The target is a phage protein, or possibly one domain of it.

Target sequence: MAELKNTITSVESTVKVTSKIKESTNLEGTVDIEKDGMKQTVLTISCNLTQNTVANVQTYPTNPNNMQLFFDNQEAAEAEVEKFRKIAKEKGKGLNCFVF

Starting nanobody (numbered sequentially along the chain): QVQLQESGGGLVQAGDSLRLSCAASGRSISDFYMGWFRQAPGKEREFVAASEYTNEYADSVKGRFTISRNNAKNTVYLQMNSLKPEDTAVYYCVAVDATPGFLGGGGGSEAYWGQGTQVTVSS

The two are predicted to dock like this:
């Protein structure tokens, strides 16, 4: 008396297709100084805020020929950069992105 | 560039204290904004503390954690008091170049991270 034993093993290969989405926001600004009726941009400001990262605020001179105008008014110019930084910090909170 | 190595993690009981250290090499920490972040399993890395012009803290750690620096040892610390189970995470040190571009700084956006130290708080 023989027992019939059927063992069927199937392995179905599964395919998983996924994607990633990362949000980012680019903030840009300038610092302008008006002297004697003439307005000059002395700094470019930028901050790239990417979800789940860290960032900092970067400043660059726009024209080497007006850097003395910046240095002559440095305290006020830096106050404007600090205003930009505060805005960047607040926007970074929504992205889990700490801004230094 | 700068390399960061964290130490001082471990297993502790709720209510205990730990001090984490972040030793930097390659460059002086005085050139950087420094910070501590943490990552619990299954979560994104989150902000804990930053040492900039003033110290900043995540709301969940204010009054319990303190960031500090020792420039002579090129080291940043995180003093963690009144630890809770929800503080369990890998803790990372980070450095971001603080030199402005108009003063010859790199103006880099790149963050330098340590490899992390595990903190486990049991109830």
């Amino acid at each position: 008396m023989a027992e019939l034993k059927n063992t069927i093993t199937s392995v179905e290969s599964t395919v998983k297709v996924t994607s990633k989405i990362k949000e980012s926001t680019n903030l840009e600004g300038t610092v302008d100084i008006e002297k004697d009726g003439m307005k000059q941009t002395v700094l470019t400001i930028s901050c790239n805020l990417t979800q789940n990262t860290v960032a900092n605020v970067q400043t660059y001179p726009t024209n080497p020929n007006n850097m003395q105008l910046f240095f002559d008014n440095q305290e006020a110019a830096e106050a404007e950069v600090e205003k930009f930084r505060k805005i960047a910090k607040e926007k970074g909170k929504g992205l889990n992105c700490f801004v230094f | 560039q700068v390399q960061l190595q964290e130490s001082g993690g471990g297993l502790v009981q709720a209510g205990d204290s730990l001090r984490l250290s972040c030793a930097a090499s390659g460059r002086s920490i005085s050139d950087f904004y420094m910070g501590w972040f943490r990552q619990a399993p299954g979560k994104e890395r989150e902000f804990v503390a930053a040492s900039e012009y003033t110290n900043e803290y995540a709301d969940s750690v204010k009054g319990r954690f303190t960031i500090s620096r020792n420039n002579a040892k090129n080291t940043v610390y995180l003093q963690m008091n009144s630890l809770k189970p929800e503080d369990t995470a890998v803790y990372y040190c980070v450095a971001v170049d603080a030199t402005p571009g108009f003063l010859g700084g790199g103006g880099g956006s790149e963050a330098y991270w340590g490899q992390g130290t595990q903190v486990t708080v049991s109830s």

All structures and binding outcomes here are model predictions, and experiments might show otherwise.

## Mutant 1: positions 96 and 102

With Val96 to Glu and Phe102 to Tyr, both in CDR3, predicted binding stays about the same. Glu96 keeps valine's contacts with target Asn56 and Phe100. Tyr102 retains target Phe70, exchanges Pro61 for Leu43, Thr59 and Phe71, and hydrogen bonds to Glu78. The backbones of binder residues 101 and 102 also bond to target Thr59. The cost of placing a charge against an aromatic ring may offset these gains.

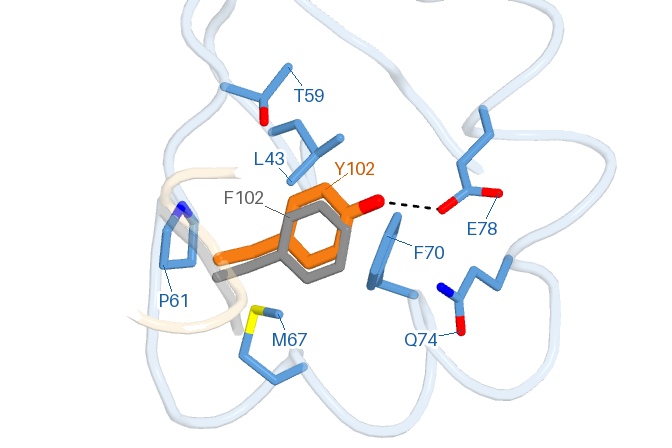
Phe102 to Tyr near target Thr59, Phe70 and Glu78, with the old side chain gray, the new one orange and target residues blue. Here and below, any dashes link polar atoms that lie close in one sampled model; the text follows the consensus of the predictions, so the two can differ.

## Mutant 2: positions 33 and 108

Tyr33 to Phe in CDR1 and Gly108 to Asp in CDR3 give a predicted tie with the current lead, still the starting design. The ring at 33 rests on target Phe100 with or without its hydroxyl, which appears dispensable. Asp108 gives up only glancing contacts, and binder Phe102 leaves target Pro61.

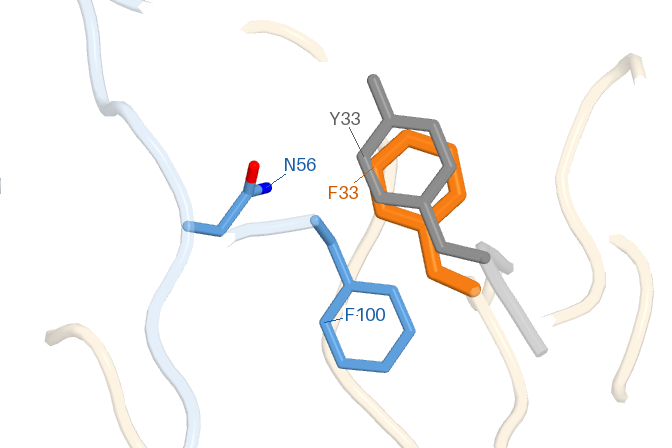
Tyr33 to Phe beside target Asn56 and Phe100.

## Mutant 3: positions 52 and 94

Owing to Glu52 to Trp in CDR2 and Val94 to Met in CDR3, the modelled complex weakens. Glu52 forms a salt bridge with target Lys89 and lies against Phe100, whereas tryptophan finds no stable partner. Met94 still meets target Phe100. Binder Phe102 gains target Leu43, but Asp97 loses its backbone hydrogen bond to target Asn56.

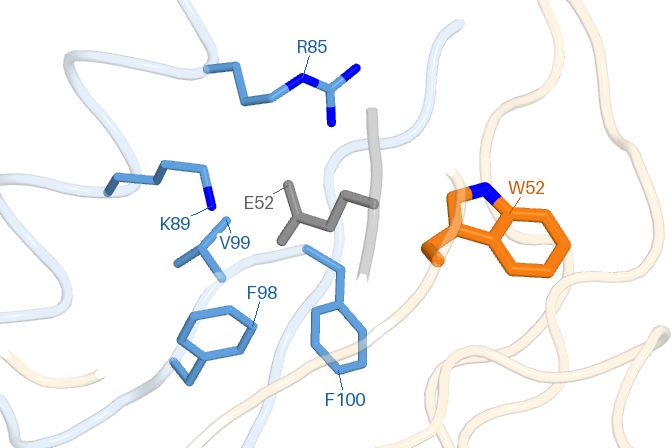
Glu52 to Trp near target Arg85, Lys89 and Phe100.

## Mutant 4: positions 34 and 35

Met34 to Phe with Gly35 to Lys, both in CDR1, probably impairs predicted binding severely. The original residues only graze target Phe100, and the mutant cannot be placed reliably on the target. Larger side chains may crowd the interface or disturb the nanobody's fold, but no contacts are available to confirm this.

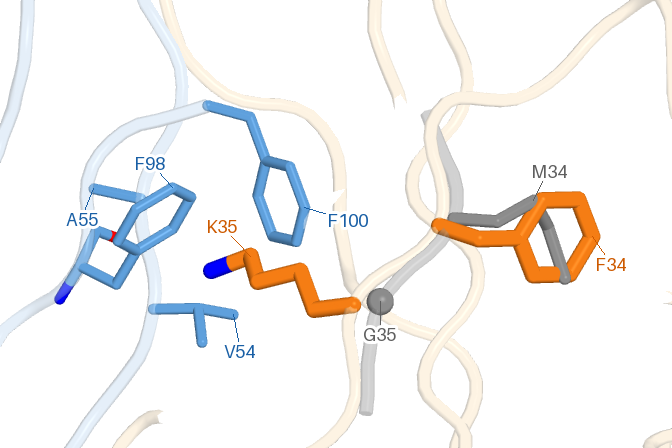
Met34 to Phe and Gly35 to Lys, laid onto the earlier pose near target Phe98 and Phe100.

## Mutant 5: positions 50 and 109

Introducing Ala50 to Val in CDR2 and Ser109 to Asn in CDR3 brings a large decline in predicted binding. Val50 still contacts target Phe98 and Phe100, while Asn109 reaches target Ala55 and bonds to the backbone of Asn48. However, binder Glu56 loses its salt bridge to target Lys89. The branched valine may be too bulky beside the two rings, although neither mutation is tested alone.

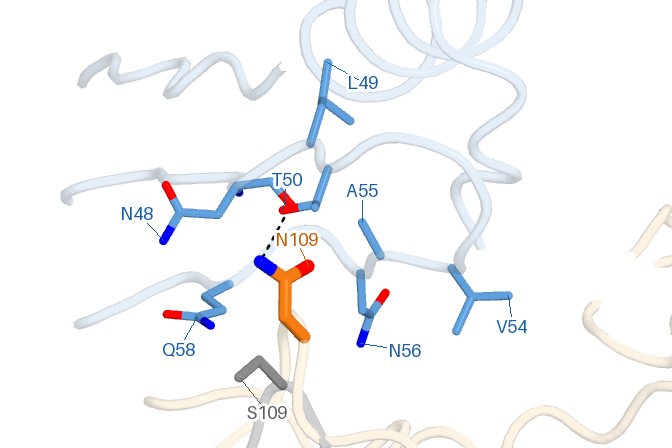
Ser109 to Asn near target Asn48, Ala55 and Asn56.

## Mutant 6: positions 56 and 108

The mutant carrying Glu56 to Asp in CDR2 and Gly108 to Leu is predicted to bind worse. Aspartate keeps the charge but is one methylene shorter, apparently too short to bridge to target Lys89 or lie firmly on Phe98. Leu108 merely brushes target Gln58 and Tyr60, and binder Ala50 loses target Phe100.

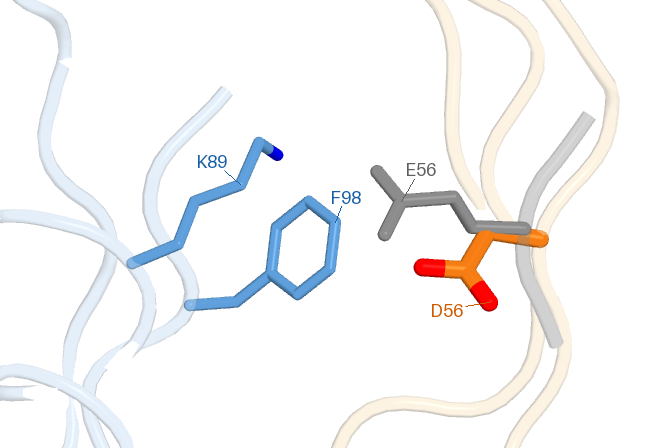
Glu56 to Asp beside target Lys89 and Phe98.

## Mutant 7: positions 99 and 102

Set against the current lead, Thr99 to Ser in CDR3 with Phe102 to Tyr is a predicted tie. Neither residue at 99 engages the target consistently. Tyr102 again meets target Leu43, Thr59, Phe70 and Glu78, and binder Gly101 bonds to the target's Thr59 backbone. The contacts do not explain why this yields no gain.

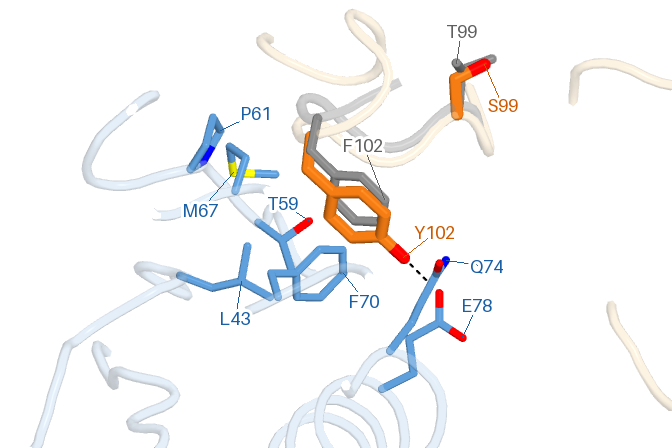
Phe102 to Tyr and Thr99 to Ser, with target Leu43, Thr59, Phe70 and Glu78.

## Mutant 8: positions 102 and 111

With Phe102 to Tyr and Ala111 to Pro, both in CDR3, the modelled complex strengthens. Tyr102 repeats the contacts of mutant 7, its hydroxyl suiting the carboxylate of target Glu78. Proline turns a marginal contact with target Val54 into hydrophobic packing and may stiffen the loop. The earlier tyrosine mutants only tie, suggesting that proline contributes, though it is never tested alone. Both mutations are carried forward into the current lead.

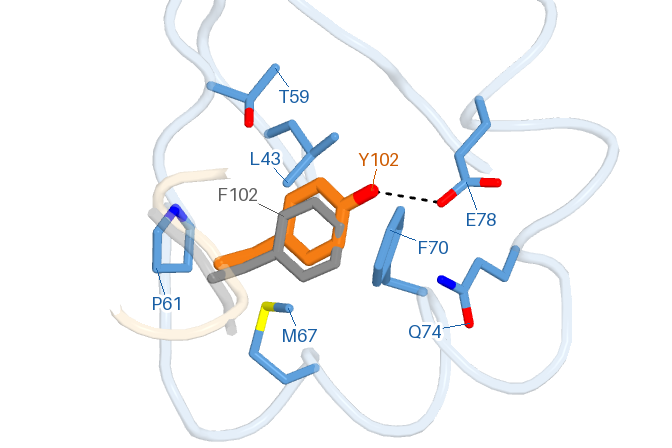
Phe102 to Tyr among target Leu43, Thr59, Phe70 and Glu78.

## Mutant 9: positions 96 and 102

Val96 to Thr with Tyr102 to Lys probably causes a severe loss of modelled binding. Thr96 preserves valine's contacts and adds a hydrogen bond to target Asn56. Lys102, however, only skims target Thr59, losing the hydrophobic contacts and the bond to Glu78. Binder Gly101 also loses its backbone bond, and Tyr33 leaves target Asn56. A flexible cation seems a poor substitute for the ring.

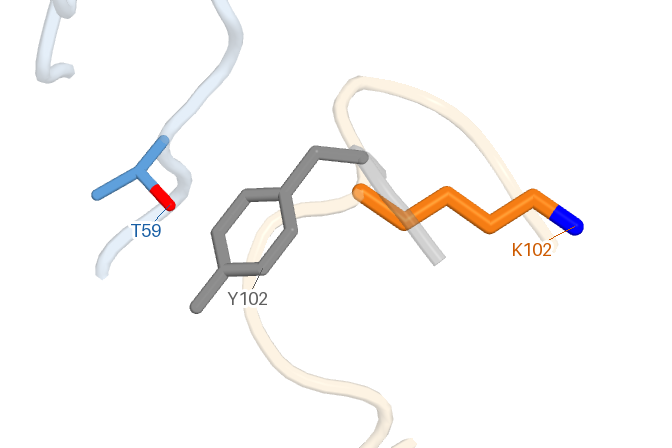
Tyr102 to Lys near target Thr59, with the old binder laid onto the new pose.

## Mutant 10: positions 94 and 102

Introducing Val94 to Ile and Tyr102 to Asp lowers predicted binding. Ile94 adds target Val54, and binder Glu52 gains target Phe98, but Asp102 makes no lasting contact. A short acid is plausibly ill suited to a hydrophobic patch bordered by target Glu78. Binder Tyr33 and Asp97 also lose target Asn56, and Ala50 loses target Phe100.

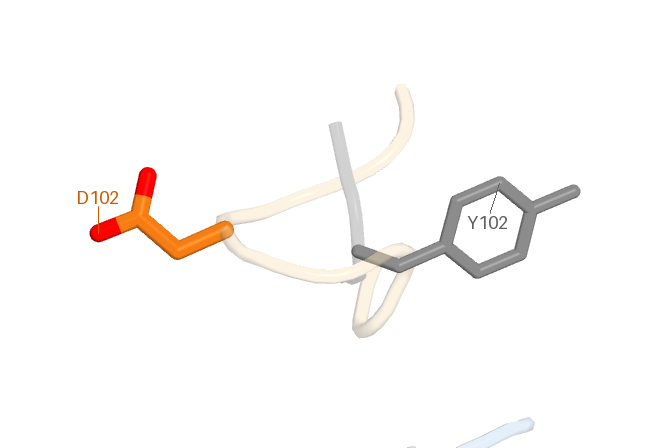
Tyr102 to Asp, with the old binder laid onto the new pose and no target residue close enough to draw.

## Mutant 11: positions 52 and 53

The mutant carrying Glu52 to Ser and Tyr53 to Arg, both in CDR2, is predicted to bind better. Serine gives up the salt bridge to target Lys89 and most contact with Phe100. Arginine, replacing an unengaged tyrosine, lies against target Arg85, close to the like charges of both Arg85 and Lys89. Arginines can stack despite their charge, but these contacts do not clearly explain the gain. Both mutations join the current lead.

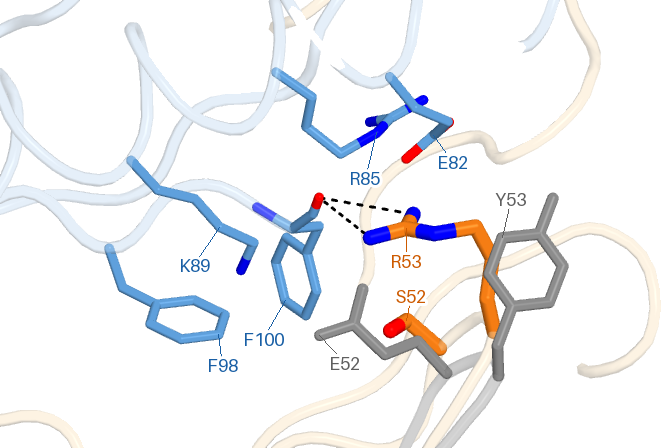
Glu52 to Ser and Tyr53 to Arg near target Glu82, Arg85 and Lys89.

## Mutant 12: positions 53 and 56

Against Arg53 to Tyr with Glu56 to Tyr, the current lead holds a large predicted advantage. The reversion at 53 removes the contact with target Arg85. Tyr56 still meets target Phe98 but cannot form a salt bridge with Lys89. With Ser52 already present, neither acid remains to pair with that lysine, which may explain the size of the loss.

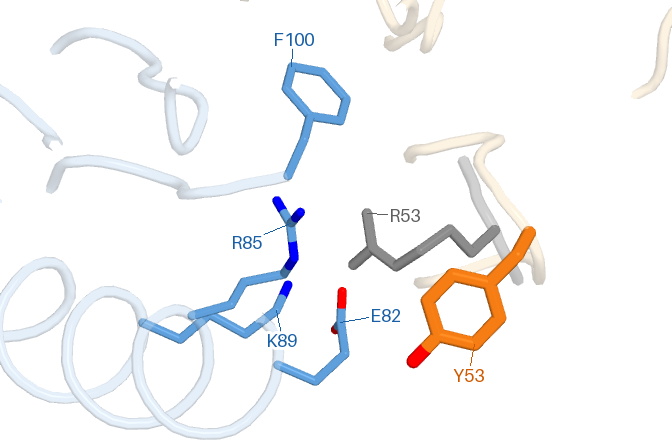
Arg53 to Tyr near target Glu82, Arg85 and Lys89.

## Mutant 13: positions 94 and 102

Owing to Val94 to Ile and Tyr102 to Thr, the modelled complex weakens. Ile94 sits more firmly on target Val54, but Thr102 only grazes target Tyr60 and Pro61, losing tyrosine's packing and hydrogen bonds. Binder Leu103 picks up target Pro61, Thr62 and Asn63, apparently without making up for the ring.

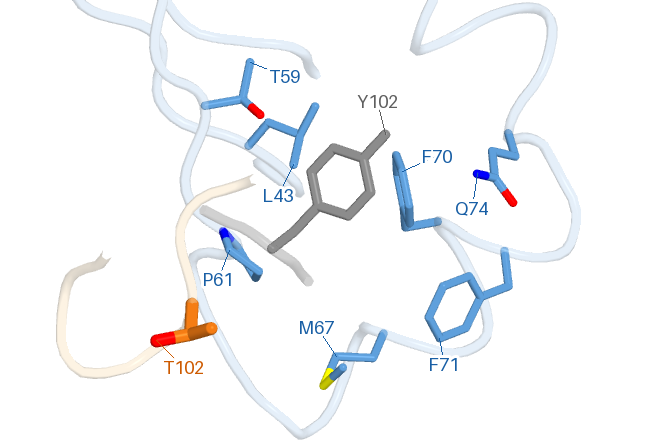
Tyr102 to Thr near target Leu43, Thr59, Pro61 and Phe70.

## Mutant 14: positions 33 and 100

Tyr33 to Leu with Pro100 to Phe in CDR3 probably impairs modelled binding. Leu33 keeps target Asn56 and Phe100, while the binder's new Phe100 loses proline's light contact with target Thr59. Binder Val96 and Asp97 both lose target Asn56, so removing proline may loosen CDR3, though the missing ring at 33 could also matter.

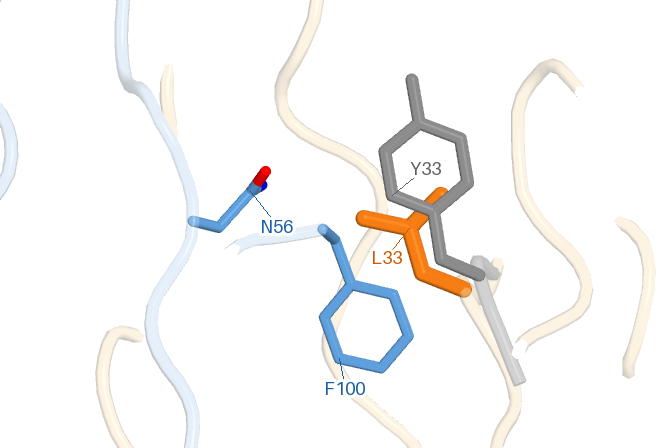
Tyr33 to Leu beside target Asn56 and Phe100.

## Mutant 15: positions 52 and 108

Introducing Ser52 to Ala and Gly108 to Leu produces no real shift in predicted binding. Like serine, alanine only brushes target Phe100. Leu108 meets target Ser46 and Gln58 and makes a backbone hydrogen bond to Tyr60, while binder Arg53 gains a salt bridge to target Glu82. Binder Tyr102 loses target Leu43, perhaps offsetting these additions.

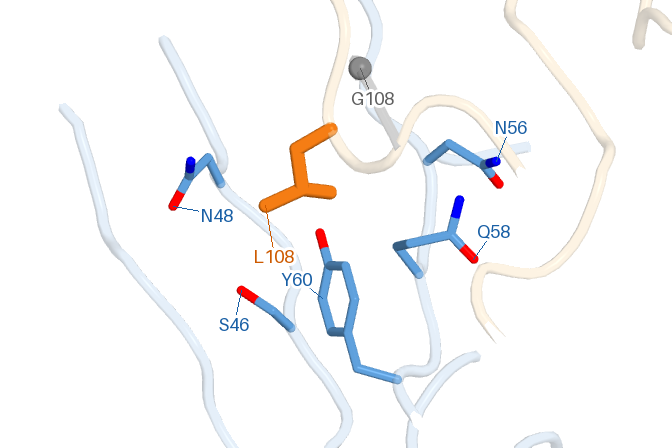
Gly108 to Leu near target Ser46, Gln58 and Tyr60.

## Mutant 16: positions 107 and 109

The mutant carrying Gly107 to His and Ser109 to Thr, both in CDR3, is predicted to bind about as well as the current lead. His107 loses faint contacts with target Gln58 and Tyr60, while Thr109 settles against Gln58. This stretch of the loop seems peripheral to the interface.

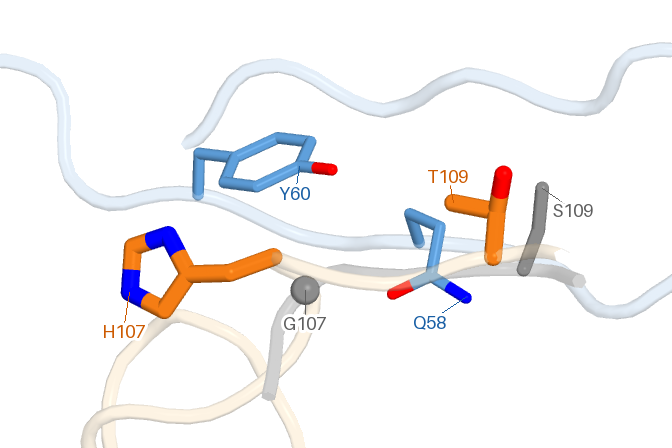
Gly107 to His and Ser109 to Thr near target Gln58 and Tyr60.

## Mutant 17: positions 56 and 108

Comparing Glu56 to Tyr plus Gly108 to Arg with the current lead, the predicted advantage lies with the lead. Tyr56 holds neither target Lys89 nor Phe98, and Arg108, like glycine, only skims target Gln58. Binder Tyr102 also loses target Leu43 and Thr59 packing. As in mutants 6 and 12, losing the Glu56 salt bridge accompanies a decline.

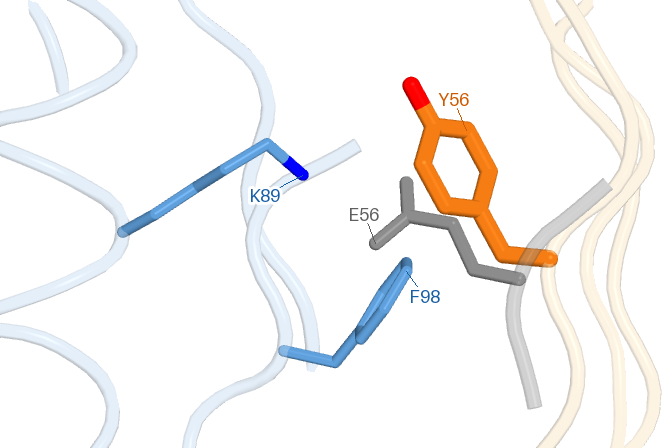
Glu56 to Tyr beside target Lys89 and Phe98.

## What the predictions favor

The best design is mutant 11, which combines Glu52 to Ser, Tyr53 to Arg, Phe102 to Tyr and Ala111 to Pro. It is predicted to bind far better than the start, through a confidently modelled interface.

Final sequence: QVQLQESGGGLVQAGDSLRLSCAASGRSISDFYMGWFRQAPGKEREFVAASSRTNEYADSVKGRFTISRNNAKNTVYLQMNSLKPEDTAVYYCVAVDATPGYLGGGGGSEPYWGQGTQVTVSS

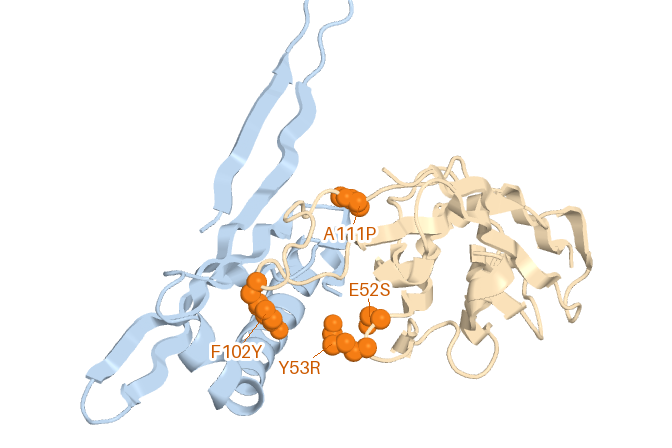
The final complex, with the target pale blue, the binder pale orange and side chains that differ from the start as orange spheres.

The predictions favor hydrophobic cover for target Val54, Phe98 and Phe100, supplied by binder Tyr33, Phe37, Phe47, Ala50, Val96, Pro111 and Trp113. They favor an aromatic residue at binder position 102, where tyrosine fits against target Leu43, Phe70 and Phe71 while bonding to Glu78. At binder position 56, glutamate has the charge and reach for target Lys89, and a small residue at 52 works well alongside Arg53. Backbone hydrogen bonds from binder Arg45, Asp97 and Gly101 to target Asn96, Asn56 and Thr59, respectively, add further anchors.

Since every mutant carries two mutations, the cautions are inferences. The predictions disfavor small or charged residues at binder position 102, replacement of Glu56, and added bulk at 34, 35, 50 or 52. Positions 107 to 109 tolerate some changes, but none of those tried there accompanies a predicted gain.